How a nanobody CDR3 and its neighbors meet a helix-hairpin-helix domain, mutation by mutation

The surface to cover here is a patch of helix ends and loops in which small nonpolar side chains and prolines sit alongside many arginines, with a few acidic residues. It belongs to a helix-hairpin-helix domain-containing protein from Actinomycetes, and the binder is a nanobody. A good partner therefore has to offer greasy surface and negative charge in the right places. Structures and outcomes alike are computed: "stronger" and "weaker" below describe how good the predicted interface looked, and no experiment stands behind them.

Target sequence: MARPHERRQRRAEARRILDRDPALARELRIGRPDLPRQFDDGGLVDINHVPVAILATLPGFTPELAERVARSRDEHHGFAFVQELEVYANLPGGLADELAERLVFLR
Starting nanobody: QVQLVESGGGLVQAGGSLRLSCAASGFTISSHAMWWYRQAPGKEREWVAAIYRDGSATWYADSVKGRFTISRDNAKNTVYLQMNSLKPEDTAVYYCNVLVWDASIDLYQYWGQGTQVTVSA

Backbone model:
């Protein structure tokens, strides 16, 4: 199992790929632990595309919160950044900040 | 040493039923959501069903809603998939899966070796 330092480095690399080459990020399935993939993104979750069941696994999430986030992302055609979770889905600010390093927002 | 072992697969006629089991060892499933996935010949592995850690919520792929039921018995450290009204399209290797968020909020994923389900016309 990878150490926390290695996981952070992998997340940083995955984010650089996403910023520079979104098509490659989609091909590598960055943020999609629900899909088969060979690329290790360090544990990122694409909050805009993962199934509700994956949202329910996030720290601090209940099934009710996961369903609320899923409804809100559909209504708002996805989230662009973490503060939109607080505003549109009523995610507690402390939780949003805690998860920010683990979330990505693919179009 | 996390280990997931699926069992209960086999050959069944269309319209029949099977119950799959996933016995977990090396960790306690009571704190974790559990998943079933399947992989049909020539296709990518796909998500089938999930169950929340306390059993209070379940989720299903559209293709199996109303026919499959995921359940858990935390005392036996085991997850089940009851498959009713089976169709040839359900033919696949079925995998149990767990996602574990550790104390440093890192996500780890573990898979079983799978159990074959074959549904004949």
């Amino acid at each position: 199992m990878a150490r926390p330092h290695e996981r952070r480095q992998r997340r940083a690399e995955a984010r650089r790929i996403l910023d520079r080459d979104p098509a490659l990020a989609r091909e590598l399935r960055i943020g999609r632990p629900d899909l088969p993939r060979q690329f290790d993104d360090g544990g990122l979750v694409d909050i805009n595309h993962v199934p509700v069941a994956i949202l329910a696994t996030l720290p601090g999430f209940t099934p009710e919160l996961a369903e609320r986030v899923a409804r809100s992302r559909d209504e708002h055609h996805g989230f662009a950044f973490v503060q939109e979770l607080e505003v549109y889905a009523n995610l507690p600010g402390g939780l949003a900040d805690e998860l920010a390093e683990r979330l990505v927002f693919l179009r | 040493q996390v280990q997931l072992v699926e069992s209960g697969g086999g050959l069944v006629q269309a319209g029949g039923s099977l119950r799959l089991s996933c016995a977990a060892s090396g960790f306690t499933i009571s704190s974790h959501a559990m998943w079933w996935y399947r992989q049909a010949p020539g296709k990518e592995r796909e998500w089938v069903a999930a169950i929340y850690r306390d059993g209070s919520a379940t989720w299903y792929a559209d293709s199996v809603k109303g026919r499959f039921t995921i359940s858990r018995d935390n005392a036996k450290n085991t997850v089940y998939l009851q498959m009713n009204s089976l169709k040839p399209e359900d033919t696949a290797v079925y995998y149990c899966n767990v996602l574990v968020w550790d104390a440093s909020i890192d996500l780890y994923q573990y898979w079983g070796q799978g159990t074959q389900v074959t549904v004949s016309a």

Residues are numbered sequentially along each chain, not by an antibody scheme. In the starting model, the binder's Trp101 (CDR3) packed on the target's Val45, Thr57, Leu58, Pro59 and Arg102, and hydrogen-bonded to Thr57. The binder's Asp106 formed salt bridges with the target's Arg11 and Arg102. From CDR2, Tyr52 and Trp59 covered the target's Ala56 and Pro63, and framework Glu44 paired with the target's Arg29. Each design below was compared with the best design so far.

Introducing A50L + A57L + I105T + Y108F into the binder was predicted to decrease its affinity for the target by a wide margin, so the starting design stayed the best. Before the change, the binder's Ala57 rested on the target's Pro63, Ile105 packed on Arg102 and hydrogen-bonded to it through its backbone, and Tyr108 packed on Met1 and Arg7, with its side chain hydrogen-bonded to the backbone of Ala2. Ala50 only grazed Ala53. With all four mutations the model could not place the binder confidently, so there were no new contacts to read. Two leucines may be too bulky where small alanines had sat, but the set can't be split.

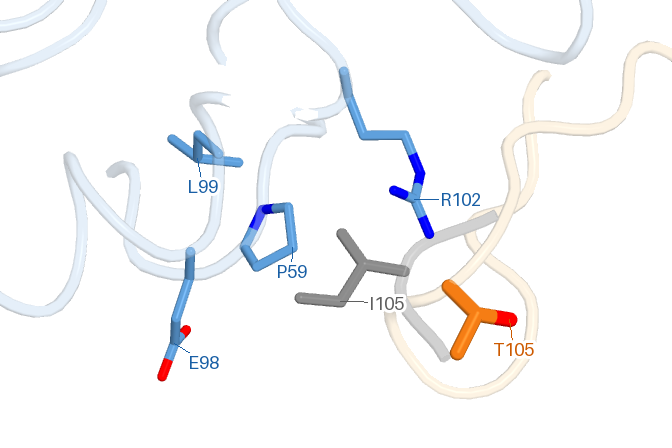
Close-up of I105T, with the old side chain in gray, the new one in orange and the target's Pro59, Glu98, Leu99 and Arg102 in blue. The close-ups each come from a single predicted structure, whose polar contacts are dashed; the text follows the consensus of the predictions, so the two can differ.

Annotation for A103G + I105L: affinity-enhancing, as a prediction, and by a clear step. Both mutations were carried forward. The binder's Leu105 kept the packing and backbone hydrogen bond to the target's Arg102 and also packed on Pro59. Position 103, in the same loop, had no steady target contact before or after. The likely reason is that leucine's differently branched side chain reaches Pro59 better, though glycine's share is unknown.

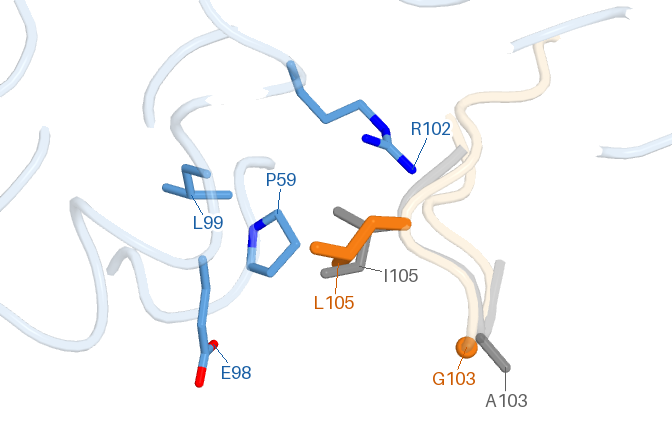
Close-up of I105L + A103G near the target's Pro59, Glu98, Leu99 and Arg102.

For the Y110K variant, we'd expect binding to be far weaker than that of the best design so far, which was kept. The binder's Tyr110, late in CDR3, had only grazed the target's Met1, and Lys110 made no steady contact. So small a change doesn't account for so large a drop. One possibility is that a positive charge is unwelcome near this arginine-rich end of the target.

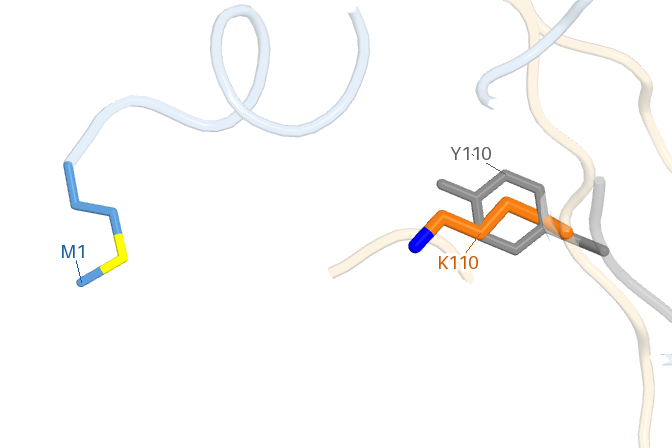
Close-up of Y110K beside the target's Met1.

Per the model, binding after Y52N + L99Q, relative to the best design so far, moved sharply downward, and neither mutation was kept. The binder's Tyr52 had packed on the target's Ala56 and Pro63, with its side chain hydrogen-bonded to the backbone of Phe61, while Leu99 lightly touched Ile54. The double mutant had no reliable placement. Both changes put a polar amide where the target surface is mostly nonpolar, which may be the trouble, but they weren't tested apart.

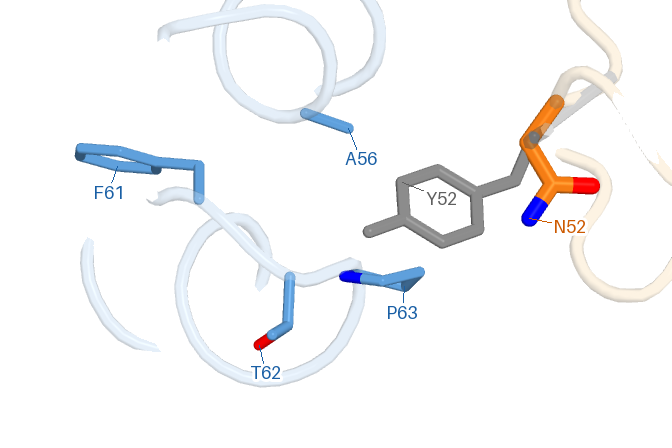
Close-up of Y52N near the target's Ala56, Phe61, Thr62 and Pro63.

L99F + L105I + L107T + Y108N was evaluated for its effect on binding to the target, and the predicted call was strongly unfavorable. The best design so far stood. In it, the binder's Leu105 covered Pro59 and Arg102 of the target, Leu107 packed on Pro33 and hydrogen-bonded to Arg7 through its backbone, and Tyr108 packed on Met1. The model lost its confident placement when all four changed. Threonine and asparagine offer less nonpolar surface than leucine and tyrosine, which could have contributed, but no single mutation can be blamed.

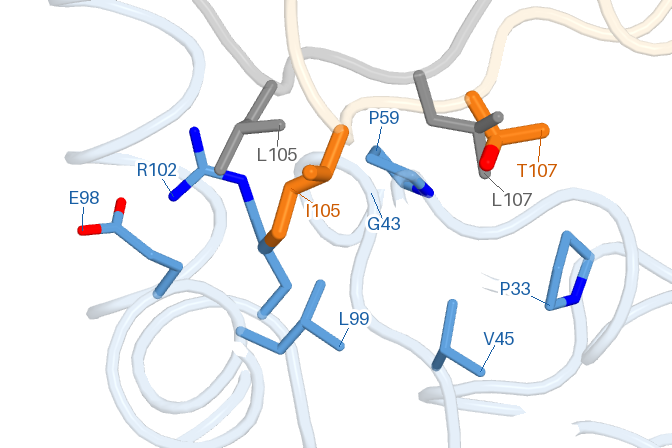
Close-up of L105I + L107T, with the target's Pro33, Gly43, Val45, Pro59, Glu98, Leu99 and Arg102 drawn.

Introducing D106N + L107I into the binder decreased its predicted affinity for the target, again by a wide margin, and the previous best was retained. The binder's Asp106 had been in salt bridges with the target's Arg7, Arg11 and Arg102, next to Leu107 with its packing on Pro33. The double mutant could not be docked with confidence. Asparagine is neutral and can't form those salt bridges, which is a plausible cause, although L107I may have added to the loss.

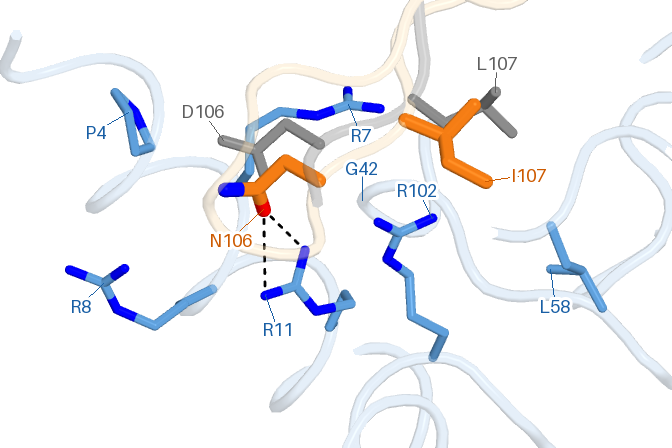
Close-up of D106N + L107I near the target's Pro4, Arg7, Arg8, Arg11, Gly42, Leu58 and Arg102.

Annotation for A33I: affinity-enhancing by prediction, and by a large margin. It became part of the best design so far. The binder's Ala33, in CDR1, had only brushed the target's Thr57, whereas Ile33 packed on both Ala56 and Thr57. The binder's Leu107 also picked up packing on Gly43. This was a single mutation, so the gain belongs to it, probably because a larger nonpolar side chain covers more of this spot.

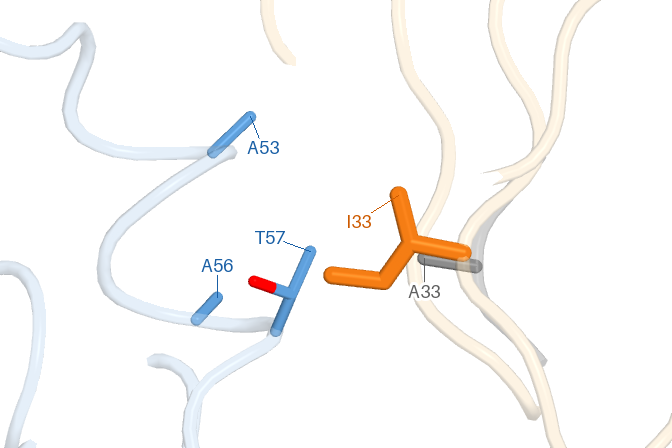
Close-up of A33I near the target's Ala53, Ala56 and Thr57.

For the L105F + Y110F variant, we'd expect binding to be weaker than that of the best design so far, though not drastically, and it was set aside. The binder's Phe105 kept leucine's listed contacts with the target, namely packing on Pro59 and Arg102 and the backbone hydrogen bond to Arg102. Phe110 lost the faint touch on Met1 that Tyr110 had. These contacts don't really explain the drop. The bulkier ring at 105 may simply fit less comfortably.

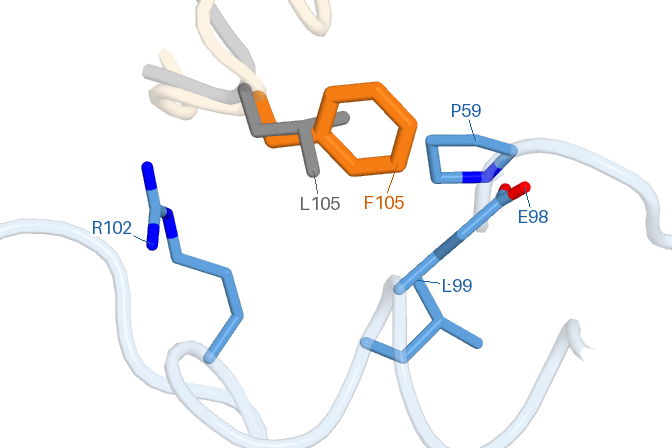
Close-up of L105F near the target's Pro59, Glu98, Leu99 and Arg102.

Per the model, binding after R53F + L105Y, relative to the best design so far, moved far downward, so both were dropped. The side chain of the binder's Arg53 (CDR2) had hydrogen-bonded to the backbone of the target's Ala56, and Phe53 made no steady contact. Tyr105 kept its backbone hydrogen bond to Arg102 but lost the packing on Pro59 and Arg102. Elsewhere, the binder's Tyr52 lost its hydrogen bond to the Phe61 backbone and Leu107 its packing on Gly43. Phenylalanine has no polar side-chain group to replace arginine's hydrogen bond, which likely accounts for part of the loss.

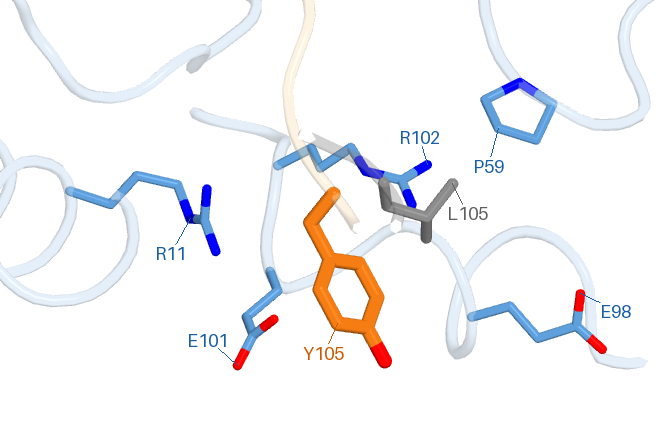
Close-up of L105Y, with the target's Arg11, Pro59, Glu98, Glu101 and Arg102 drawn.

Y52W was evaluated for its effect on binding to the target, and the call was unfavorable, with a large predicted loss. Tyr52 stayed in the best design so far. The binder's Trp52 still packed on the target's Ala56 and Pro63 and added Thr62, but it gave up tyrosine's side-chain hydrogen bond to the backbone of Phe61. That lost bond is a reasonable suspect, though it seems a small change for so large a drop.

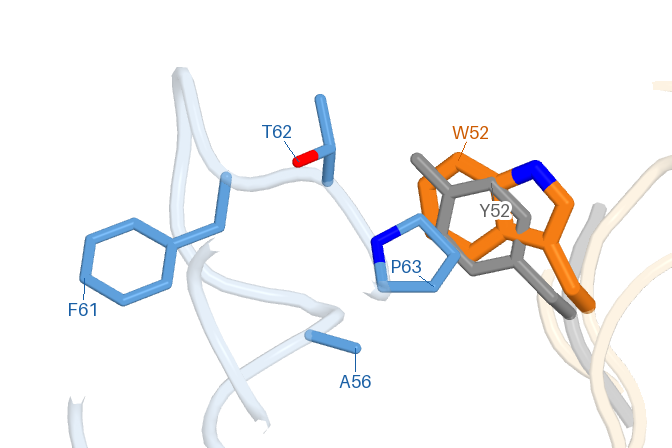
Close-up of Y52W near the target's Ala56, Phe61, Thr62 and Pro63.

Introducing S104Y + L105G into the binder decreased its predicted affinity for the target by a moderate but clear amount, and the best design so far was unchanged. Both positions kept their backbone hydrogen bonds to the target's Arg102. What disappeared was the binder's Leu105 packing on Pro59 and Arg102, as expected when glycine has no side chain to pack. Any effect of Tyr104 is mixed in.

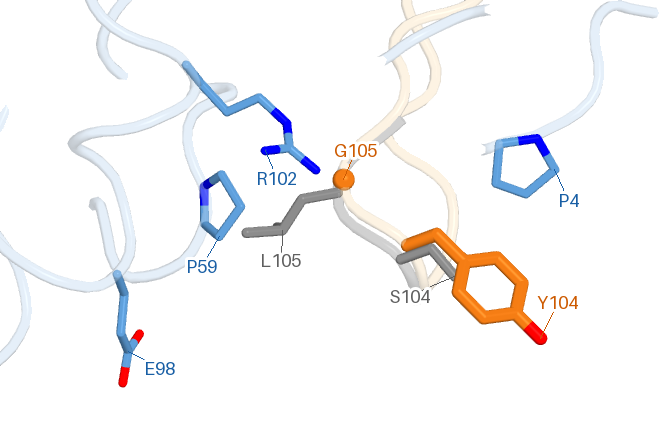
Close-up of L105G + S104Y near the target's Pro4, Pro59, Glu98 and Arg102.

Annotation for Y52N + L105I + L107M + Y108R: affinity-reducing, by prediction, and severely so. None of the four was kept. They replaced the binder's Tyr52 on Ala56 and Pro63, Leu105 on Pro59 and Arg102, Leu107 on Pro33 and Gly43, and Tyr108 on Met1. The model found no dependable placement for the result. Arg108 would bring positive charge to a region where the target already has arginines, which may have hurt, but the four changes can't be separated.

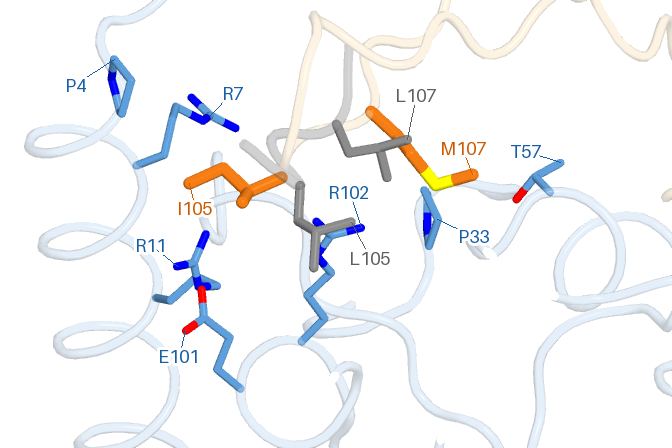
Close-up of L105I + L107M, with the target's Pro4, Arg7, Arg11, Pro33, Thr57, Glu101 and Arg102 drawn.

For the A57R + W101R + D106L + Y108F variant, we'd expect binding to be much weaker than that of the best design so far, which remained in place. The binder shifted on the target. Arg57 did gain salt bridges with the target's Glu64 and Glu67, and the binder's Asp102 gained one with Arg7. Against that, Arg101 kept only a hydrogen bond to the Thr57 backbone and lost all of tryptophan's packing, Leu106 lost the salt bridge with Arg11, and Phe108 lost Met1. The new charge pairs probably couldn't replace the broad aromatic surface of Trp101, though the other changes muddy the picture.

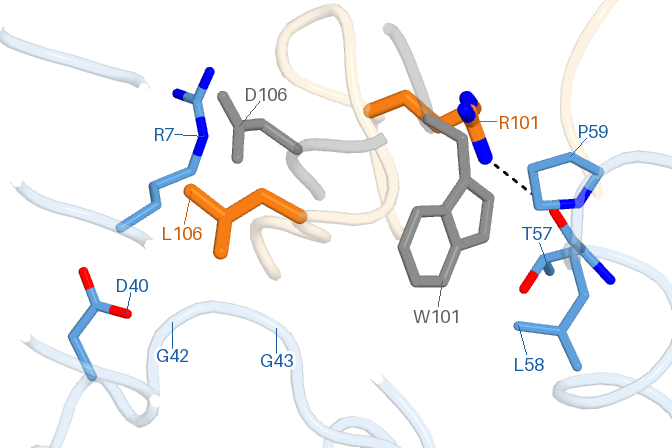
Close-up of W101R + D106L near the target's Arg7, Asp40, Gly42, Gly43, Thr57, Leu58 and Pro59.

Per the model, binding after T28S + Y52W + R53K + S104N, relative to the best design so far, moved upward by a clear step. All four mutations were carried forward. The binder's Trp52 made the same contacts with Ala56, Thr62 and Pro63 as it had alone, again without the hydrogen bond to Phe61. Lys53 lost arginine's hydrogen bond to the Ala56 backbone, Asn104 kept the backbone hydrogen bond to Arg102, and Ser28, like Thr28, made no steady contact. Tyr108 also came off Met1. The contacts don't explain the gain. It does suggest that Trp52 depends on its surroundings, but not which companion mattered.

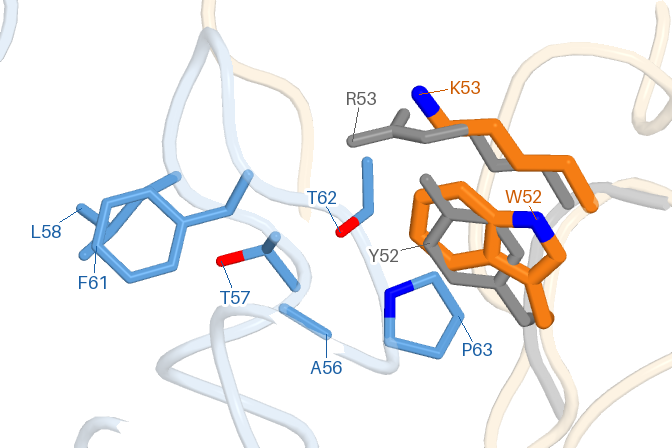
Close-up of Y52W + R53K near the target's Ala56, Thr57, Leu58, Phe61, Thr62 and Pro63.

L105G was evaluated for its effect on binding to the target, and the predicted call was unfavorable by a large margin. Leu105 was kept. The binder's Gly105 held on to the backbone hydrogen bond to Arg102 but lost the packing on Pro59 and Arg102, and Leu107 came off Gly43. Tyr108 gained a side-chain hydrogen bond to the backbone of Ala2, which evidently didn't compensate. With only one mutation, the inference is cleaner: the leucine side chain matters, not just the backbone bond.

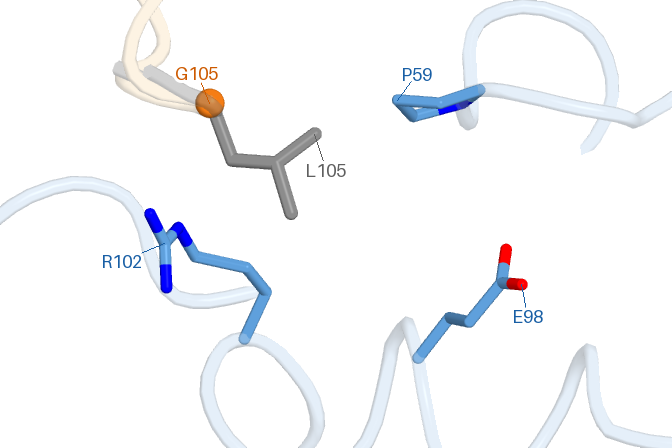
Close-up of L105G near the target's Pro59, Glu98 and Arg102.

Introducing S28T + I33A + G103P + N104D into the binder decreased its predicted affinity for the target by a wide margin, and all four were rejected. The binder's Ile33 had packed on Ala56 and Thr57, and Asn104 had its backbone hydrogen bond to Arg102, while positions 28 and 103 touched nothing steadily. No trustworthy placement came out of the model. Shrinking Ile33 back to alanine removes useful nonpolar surface and probably contributed, alongside unknown effects from the rest.

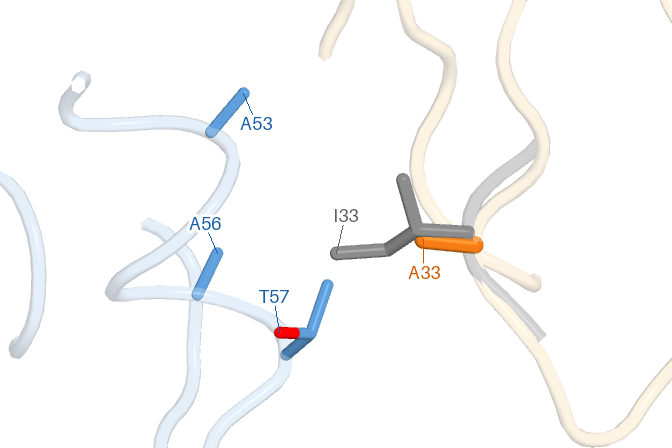
Close-up of I33A near the target's Ala53, Ala56 and Thr57.

Annotation for I33F + A57I + D106N + L107K: strongly affinity-reducing, as a prediction. The best design so far was left alone. The positions concerned were the binder's Ile33 on Ala56 and Thr57, Ala57 on Pro63, Asp106 in its salt bridge with Arg11, and Leu107 on Pro33 and Gly43. The model had no confidence in where the variant sat. Losing the negative charge at 106 is a likely contributor, but it came with three other changes.

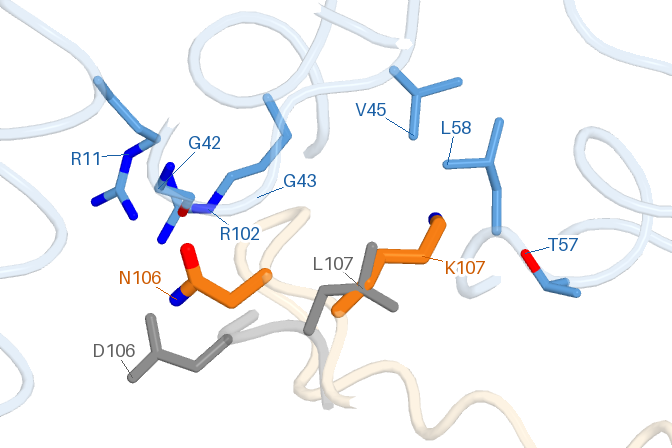
Close-up of D106N + L107K, with the variant laid onto the earlier design's pose and the target's Arg11, Gly42, Gly43, Val45, Thr57, Leu58 and Arg102 drawn.

For the A57I + L99V + W101F + L107I variant, we'd expect binding to be far weaker than that of the best design so far, so nothing was carried over. The binder's Trp101 had packed on Val45, Thr57, Leu58, Pro59 and Arg102 and hydrogen-bonded to Thr57. With the four changes, confident placement was gone. Phenylalanine is smaller than tryptophan and has no polar group to hydrogen-bond, which may be part of the answer.

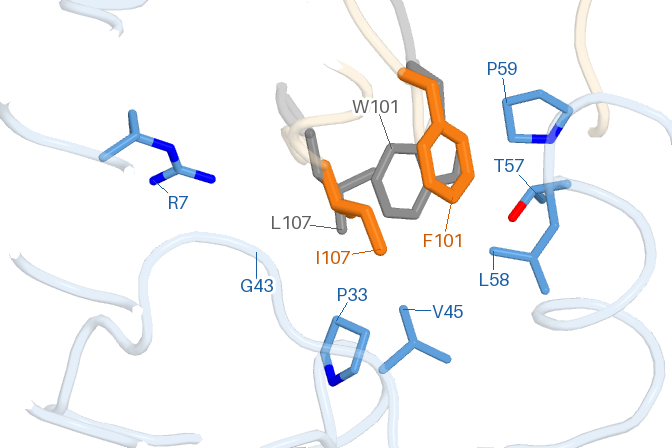
Close-up of W101F + L107I near the target's Arg7, Pro33, Gly43, Val45, Thr57, Leu58 and Pro59.

Per the model, binding after Y108M, relative to the best design so far, moved downward, clearly but not drastically, and Tyr108 stayed. The binder's Tyr108 had packed on the target's Arg3 and Arg7, whereas Met108 made no steady contact. An aromatic ring probably rests on arginine side chains better than a flexible methionine does.

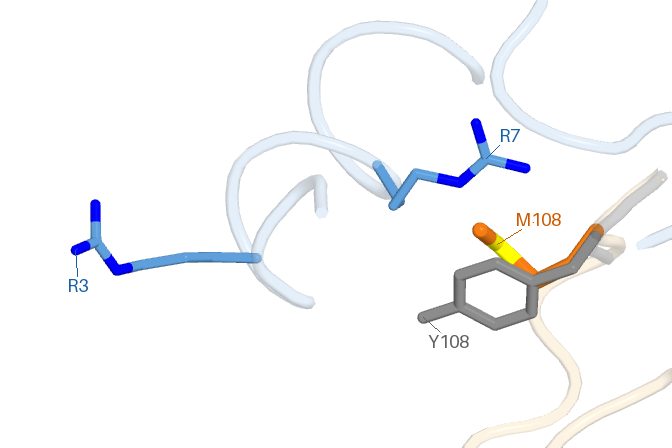
Close-up of Y108M near the target's Arg3 and Arg7.

The overall best was therefore the design that took in T28S + Y52W + R53K + S104N on top of A103G + I105L and A33I. Its predicted interface was modelled with confidence and ranked far better than the starting one.

Best design: QVQLVESGGGLVQAGGSLRLSCAASGFSISSHIMWWYRQAPGKEREWVAAIWKDGSATWYADSVKGRFTISRDNAKNTVYLQMNSLKPEDTAVYYCNVLVWDGNLDLYQYWGQGTQVTVSA

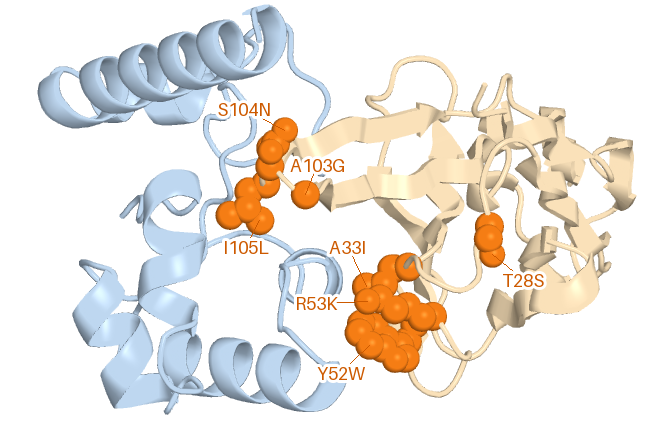
The whole final complex, with the target in pale blue, the binder in pale orange and the side chains that differ from the start as orange spheres.

What does this target want from a binder? The predictions favor a nonpolar side chain at binder position 33, where isoleucine clearly beat alanine against Ala56 and Thr57. They favor leucine at 105, on Pro59 and Arg102: glycine failed there even as a lone change, and no other residue tried after leucine did better, though those came in combinations. Tyrosine is preferred at 108, beside the target's arginines, and at 110, where lysine alone was very costly.

Other lessons are less certain because the mutations came in groups. Every set that replaced Trp101, Asp106 or Leu107 fell far behind, which fits a need for a large aromatic at 101, a negative charge at 106 facing Arg7 and Arg11, and leucine at 107. Sets that enlarged Ala57 also did badly, so a small residue looks safer there. Position 52 seems to want an aromatic, but tryptophan worked only in company. Position 104 contacts the target through its backbone, and both serine and asparagine were tolerated.

Trp35, Trp59, Glu44 and Gln109 also hold modelled contacts but were never varied, so keeping them is simply prudent. The things to avoid are added positive charge near the target's arginines, polar swaps on the nonpolar patch, and changing several CDR3 contact residues at once.